# Mutating a minibinder against an actinomycete transcriptional activator

The target is a transcriptional activator from Actinomycetes, or possibly one domain of it.

Target sequence: MLDGTEAVKRASQFELPADTPRERVGHHWIDLARGQLYHGDRRQALVALQKARRIAPSQTRYHPMVHETIRVLVHHEHRRSDTLSGFARWIGLKL

Starting binder sequence: PSPAEKARLEKSIEQLRELLRSLLRAIRKTRENGGDPDYLEKLEDAYQIAKMAMIVHFSLYFGSFDEGLDAAQRIFDEVEREDRAQ

Computed backbone of the complex, before any changes:
């Protein structure tokens, strides 16, 4: 059982087994982001997209569902976070 | 996935289960002690990140997002029930 500080660090750094195909992992993060958005969990949707970006950047950058998810997030955010704005710029979404 | 891939995913899932338990305990103790709200927010964020990681692990394990989500949800319910009993 980890203390709280170590548990936070462990969660942020937790990765799939090293031999897991990157594109398959990225695909599941994209699916999760879409599901999170559908249920109104916008913050978690963006976190999932950031995970997908990290593991499979080319797949994520050009993925139609990623573009749609980001477009919806930007539409719902009256004040855009630096993270959301940076992600939108990275995929080429004009704001 | 191969039996070896499944075994590695199972091991990671067990590590994630323990991580969820650790985070829930830390959240409960911080709330009980009137702890730092910034620290509480970090704990709650970490818990959500760990839950998402478990969903992805189970999705890979079953080769199905829907089955993965269902399996992960059963674990979330279990660990949250255990923590409430503390």
């Amino acid at each position: 059982m980890l203390d709280g500080t170590e548990a936070v660090k462990r969660a942020s750094q937790f990765e799939l087994p090293a031999d897991t195909p990157r594109e398959r992992v990225g695909h599941h993060w994209i699916d999760l982001a879409r599901g999170q958005l559908y249920h109104g969990d916008r913050r978690q949707a963006l976190v999932a997209l950031q995970k997908a970006r990290r593991i499979a950047p080319s797949q994520t950058r050009y993925h139609p569902m990623v573009h749609e998810t980001i477009r919806v997030l930007v539409h719902h955010e009256h004040r855009r976070s630096d993270t959301l704005s940076g992600f939108a710029r990275w995929i080429g979404l004009k704001l | 996935p191969s039996p070896a891939e499944k075994a590695r995913l199972e091991k990671s899932i067990e590590q994630l289960r323990e991580l969820l338990r650790s985070l829930l305990r830390a959240i409960r103790k911080t709330r009980e002690n009137g702890g730092d709200p910034d620290y509480l927010e970090k704990l709650e964020d970490a818990y959500q990140i760990a839950k998402m990681a478990m969903i992805v692990h189970f999705s890979l394990y079953f080769g199905s997002f829907d089955e993965g989500l269902d399996a992960a949800q059963r674990i979330f319910d279990e660990v949250e029930r255990e923590d409430r009993a503390q």

All structures and effects on binding described here were predicted by computer, and none was measured.

## The target's F14 loop and neighbouring helices

The first design combined H57->F and S59->A in the binder's second helix, and the modelled interface improved. H57 had rested against the target's loop residues F14 and L16, whereas F57 lay against F14 and P17. A59 kept the serine's contact with target H28, and binder E5 gained a salt bridge to target R24. A nonpolar ring may suit this hydrophobic loop better than histidine, though neither mutation was tested alone. Both were carried into the running best.

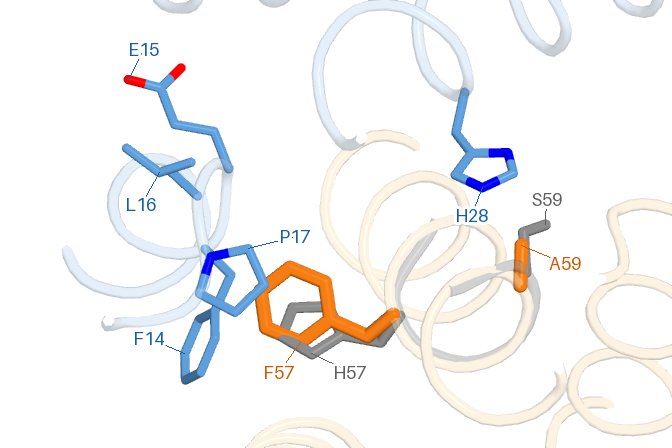
H57->F and S59->A beside target F14, L16, P17 and H28, with old side chains in gray, new ones in orange and target residues in blue. Each close-up shows one of several predicted models, with close polar atoms joined by dashes; the text follows the consensus of the predictions, so the two can differ.

With L16->Y in the binder's first helix, predicted affinity fell. Leucine had packed against target F14, but tyrosine only grazed it, and the salt bridges from binder E5 and R8 to target R24 and D19 disappeared. The larger, more polar ring probably fitted poorly beside the loop, and the mutation was dropped.

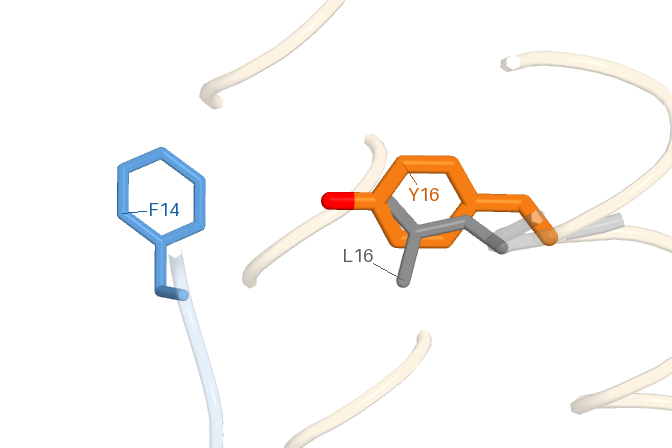
The binder's L16->Y mutation next to target F14.

Pairing V56->M with F57->I in the second helix sharply reduced predicted binding. Methionine touched target H28 and W29, as valine had, while isoleucine kept target F14 but exchanged P17 for L16. Binder E5 lost its salt bridge and sat near the like-charged target D19. Either mutation could have disturbed the fit, and neither was kept.

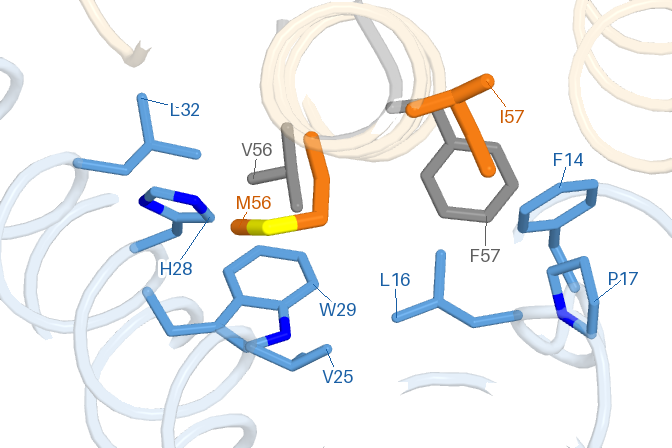
V56->M and F57->I among target F14, L16, P17, H28 and W29.

The design carrying L19->V and V56->I came out behind the running best in the prediction. In the first helix, L19 had spanned target A7, R10, A11 and F14, but the shorter valine reached only R10 and A11. I56 added target L32 to its contacts. Lost reach at position 19 may explain the result, although the pairing left that uncertain.

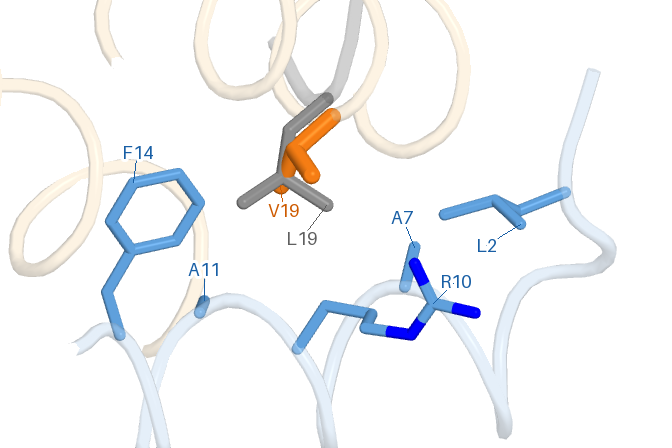
L19->V facing target A7, R10, A11 and F14.

## Along the binder's first and second helices

When Y39->V and I49->M were made in the second helix, the modelled interface deteriorated badly. Y39 had packed on target G4 and hydrogen-bonded to the backbone of T5; valine, short and without a hydroxyl, made no lasting contact. M49 touched target K51 in place of the isoleucine's A11 and V47. Both losses plausibly mattered, and the pair was discarded.

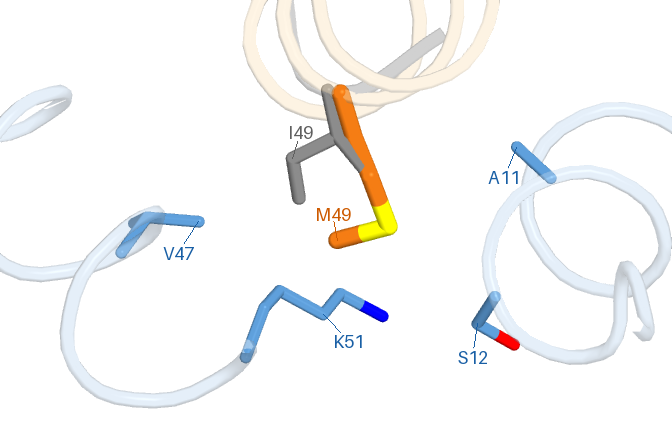
I49->M near target A11, S12, V47 and K51.

Predicted affinity rose with A46->G and A53->N, also in the second helix. Glycine gave up the alanine's contact with target V8 and only brushed A11, while N53 stayed against target W29 but left F14. In the first helix, binder L23 now met target V8 and binder S12 met F14. The helices may have settled differently, but the contacts offered no clear explanation. Both mutations joined the running best.

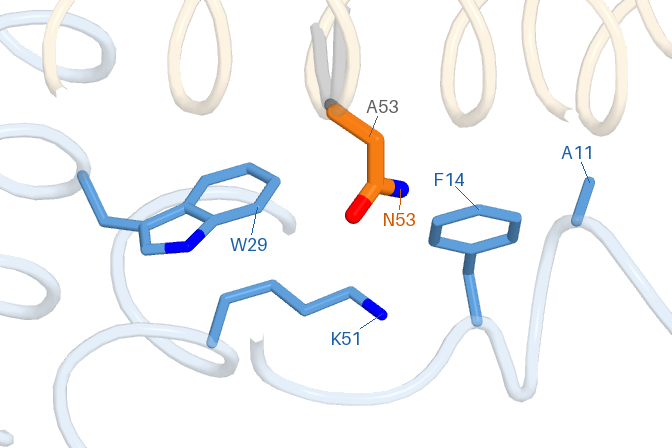
A53->N with target A11, F14, W29 and K51.

The first-helix pair L16->W and S22->E was expected to hurt binding. Tryptophan made no stable contact where leucine had met target F14, echoing the earlier tyrosine. Glutamate touched target L2 but lost the serine's hydrogen bond to its backbone, which a side chain lacking a donor cannot replace. The running best stood.

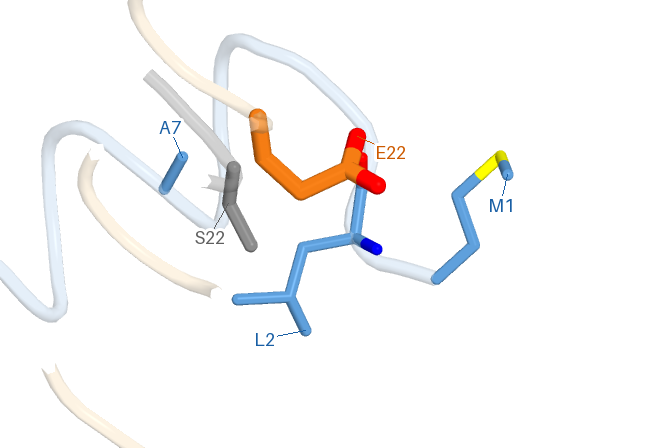
S22->E beside target M1, L2 and A7.

Q48->N, in the second helix, left predicted binding essentially unchanged. The shorter amide packed against target Q44, which glutamine had only skimmed. That contact apparently added little, and Q48 was retained.

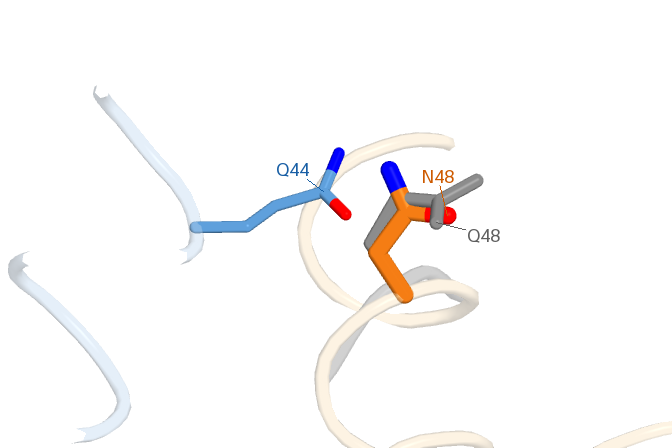
Q48->N alongside target Q44.

## The target's L32 and A11 surfaces

A design with I55->F in the second helix and F65->L in the third fell far behind in the prediction. F55 still touched target L32, like the isoleucine before it. F65 had covered target D31 and L32, whereas leucine reached only D31. Thinner cover over L32 or crowding by the new ring might have been responsible, but the contacts changed too little to explain so large a drop.

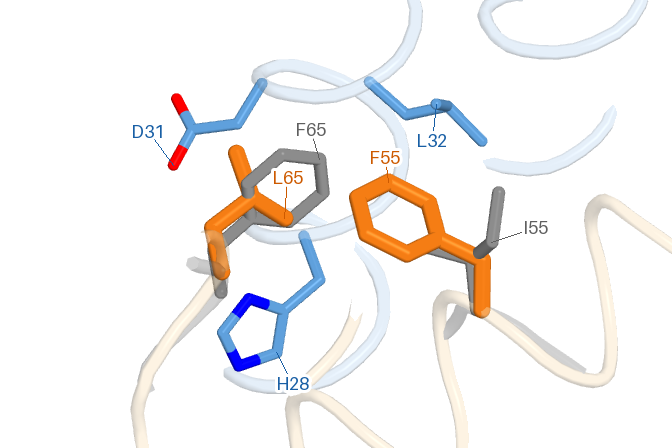
I55->F and F65->L around target H28, D31 and L32.

Predicted affinity dropped steeply with L19->G alone. Leucine had lain across target A7, R10 and A11, and glycine made only a glancing contact with A7. Binder S22 also lost its hydrogen bond to the backbone of target L2. Glycine removes hydrophobic surface and tends to destabilize helices; together with the valine design, this suggested that position 19 needed a side chain of leucine's reach.

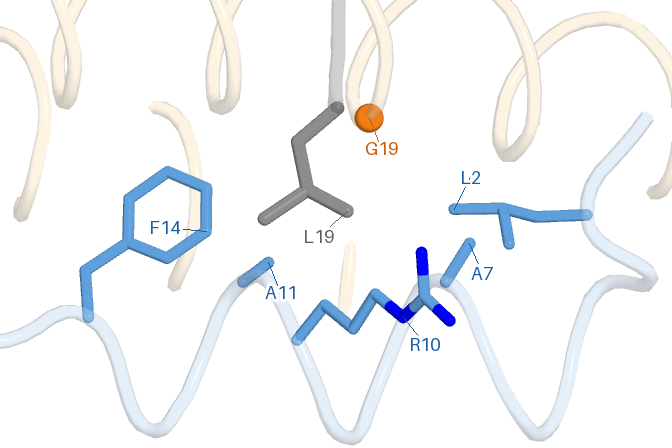
L19->G opposite target L2, A7, R10, A11 and F14.

Combining E18->M in the first helix with A50->Q in the second was expected to hurt considerably. Neither residue at position 18 held a contact with the target. Q50 pressed against target A11, which alanine had scarcely reached, while binder S12, S22 and L23 lost interactions with target F14, L2 and V8. The longer glutamine may have pushed the first helix away, though its effect was not isolated. The running best was kept.

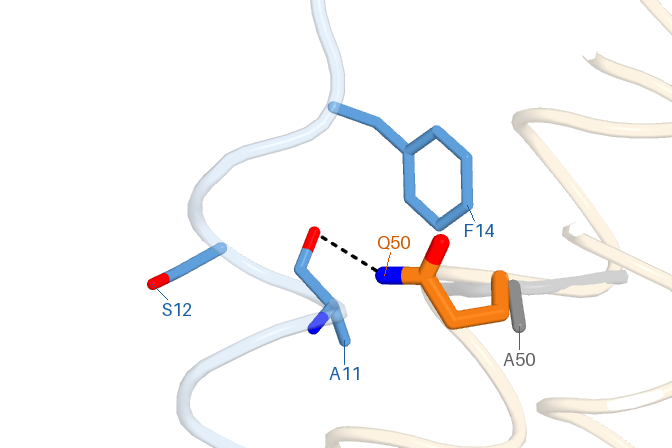
A50->Q near target A11, S12 and F14.

## Around the target's F14, W29 and H28

The modelled interface deteriorated when L16->Y was tried again, this time with F57->W. Tyrosine traded packing on target F14 for a hydrogen bond to the backbone of Q13, and W57 kept F14 but lost P17. Since L16->Y had already lowered predicted affinity in an earlier design, tryptophan's own effect remained unclear. Neither was adopted.

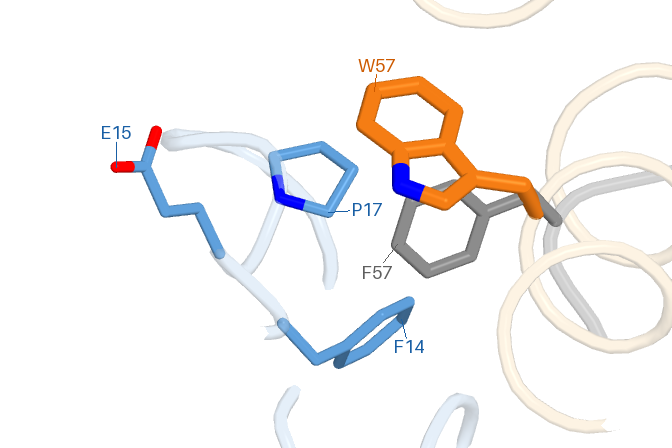
F57->W beside target F14, E15 and P17.

Predicted binding was reduced by I49->T together with N53->Q. Isoleucine had packed on target A11, but the smaller, polar threonine only brushed A11, Q44, V47 and K51. Q53 reached target F14 as well as W29. Looser packing at position 49 may have outweighed that addition, and both mutations were set aside.

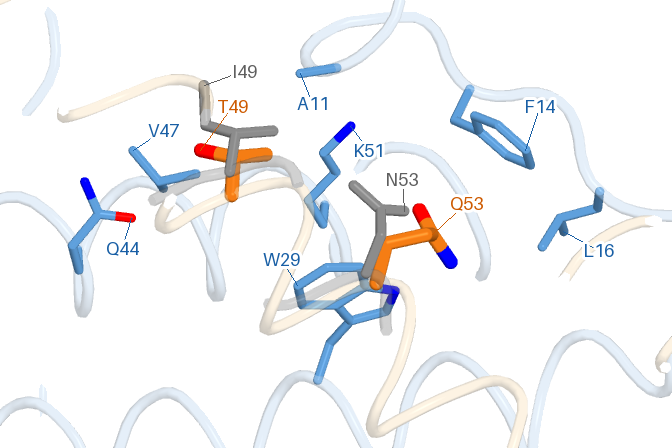
I49->T and N53->Q with target A11, F14, W29, Q44, V47 and K51.

The single mutation M52->Q, in the second helix, came out ahead in the prediction. Methionine had packed against target W29, L32, Q44 and V47. Glutamine kept W29 and L32, gave up V47, and formed hydrogen bonds to target Q36 and the backbone of Q44. Similar in length to methionine, it probably preserved the main packing while its amide satisfied polar groups nearby. This design became the running best.

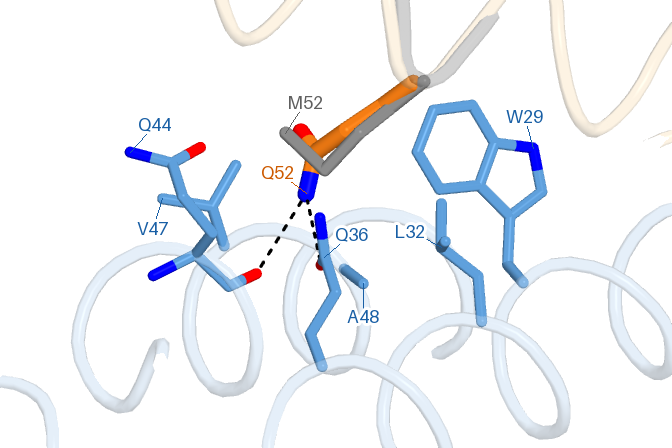
M52->Q among target W29, L32, Q36, Q44, V47 and A48.

With V56->Y, predicted binding was greatly reduced. Valine had sat against target H28 and W29, but the tyrosine design could not be placed on the target with confidence, so its contacts were unknown. Crowding was a plausible cause, since the designs with the larger methionine and isoleucine here had also lost ground, albeit with other mutations present. V56 stayed.

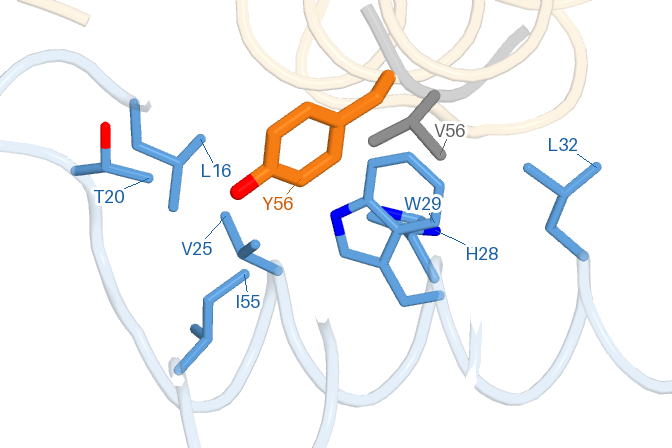
V56->Y near target V25, H28, W29 and L32.

The modelled interface deteriorated markedly with L16->I and L60->F. I16 still met target F14. At position 60 in the second helix, phenylalanine kept target R24 and V25 but exchanged H28 for P21, and binder E5 lost its salt bridge to R24. The ring may have been too bulky, or isoleucine's branching may have altered the first helix's fit. Neither mutation was kept.

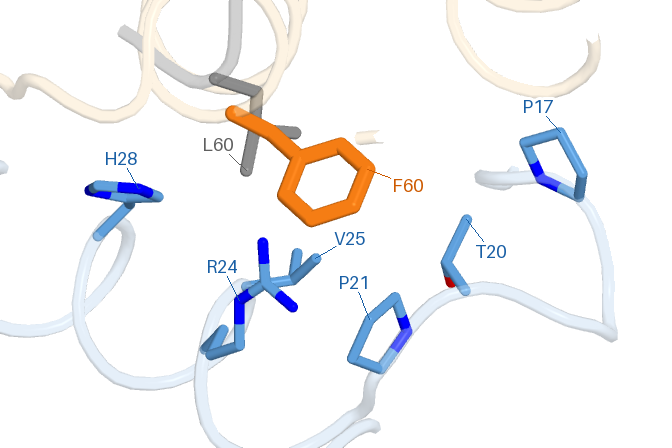
L60->F beside target P21, R24, V25 and H28.

## The assembled complex

The best design overall carried A46->G, M52->Q, A53->N, H57->F and S59->A. Its interface was modelled with confidence, and its predicted binding was far better than that of the starting binder.

Final binder sequence: PSPAEKARLEKSIEQLRELLRSLLRAIRKTRENGGDPDYLEKLEDGYQIAKQNMIVFFALYFGSFDEGLDAAQRIFDEVEREDRAQ

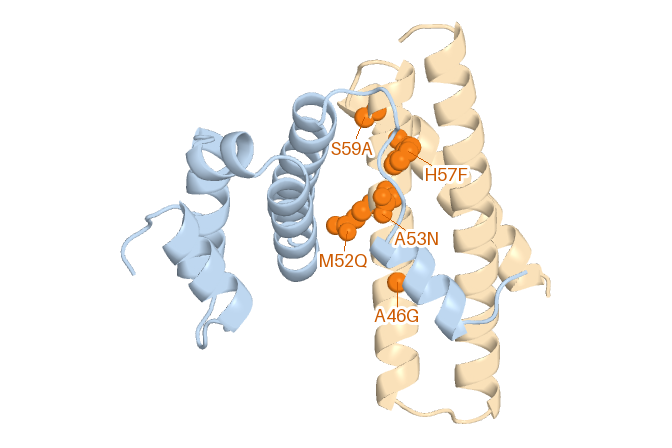
The whole final complex, with the target in pale blue, the binder in pale orange and side chains that differ from the start as orange spheres.

## What this target wants from a binder

The predictions favored well-fitted hydrophobic side chains along the target's F14 loop and adjoining helices. Binder L19 covered target A7, R10 and A11, binder L16 met F14, and binder F57 lay against F14 and P17. A compact valine suited position 56, against target H28 and W29. Designs that replaced binder I49, I55, L60 or F65 also fell behind, though always with a second mutation present.

Among polar residues, the clearest preference was for glutamine at binder position 52, hydrogen-bonding to target Q36 and the Q44 backbone. The best model also held a hydrogen bond from binder S22 to the target's L2 backbone, and salt bridges from binder E5 to target R24, R8 to D19, and both E41 and D45 to R43. G46 with N53, and F57 with A59, were favored as pairs, while position 48 accepted either amide.

The predictions argued against large aromatic rings at binder positions 16 and 56, against shortening L19 and, less certainly, against added bulk at 50 and 60. A new contact was not enough to raise predicted affinity, and it often came with the loss of established ones elsewhere.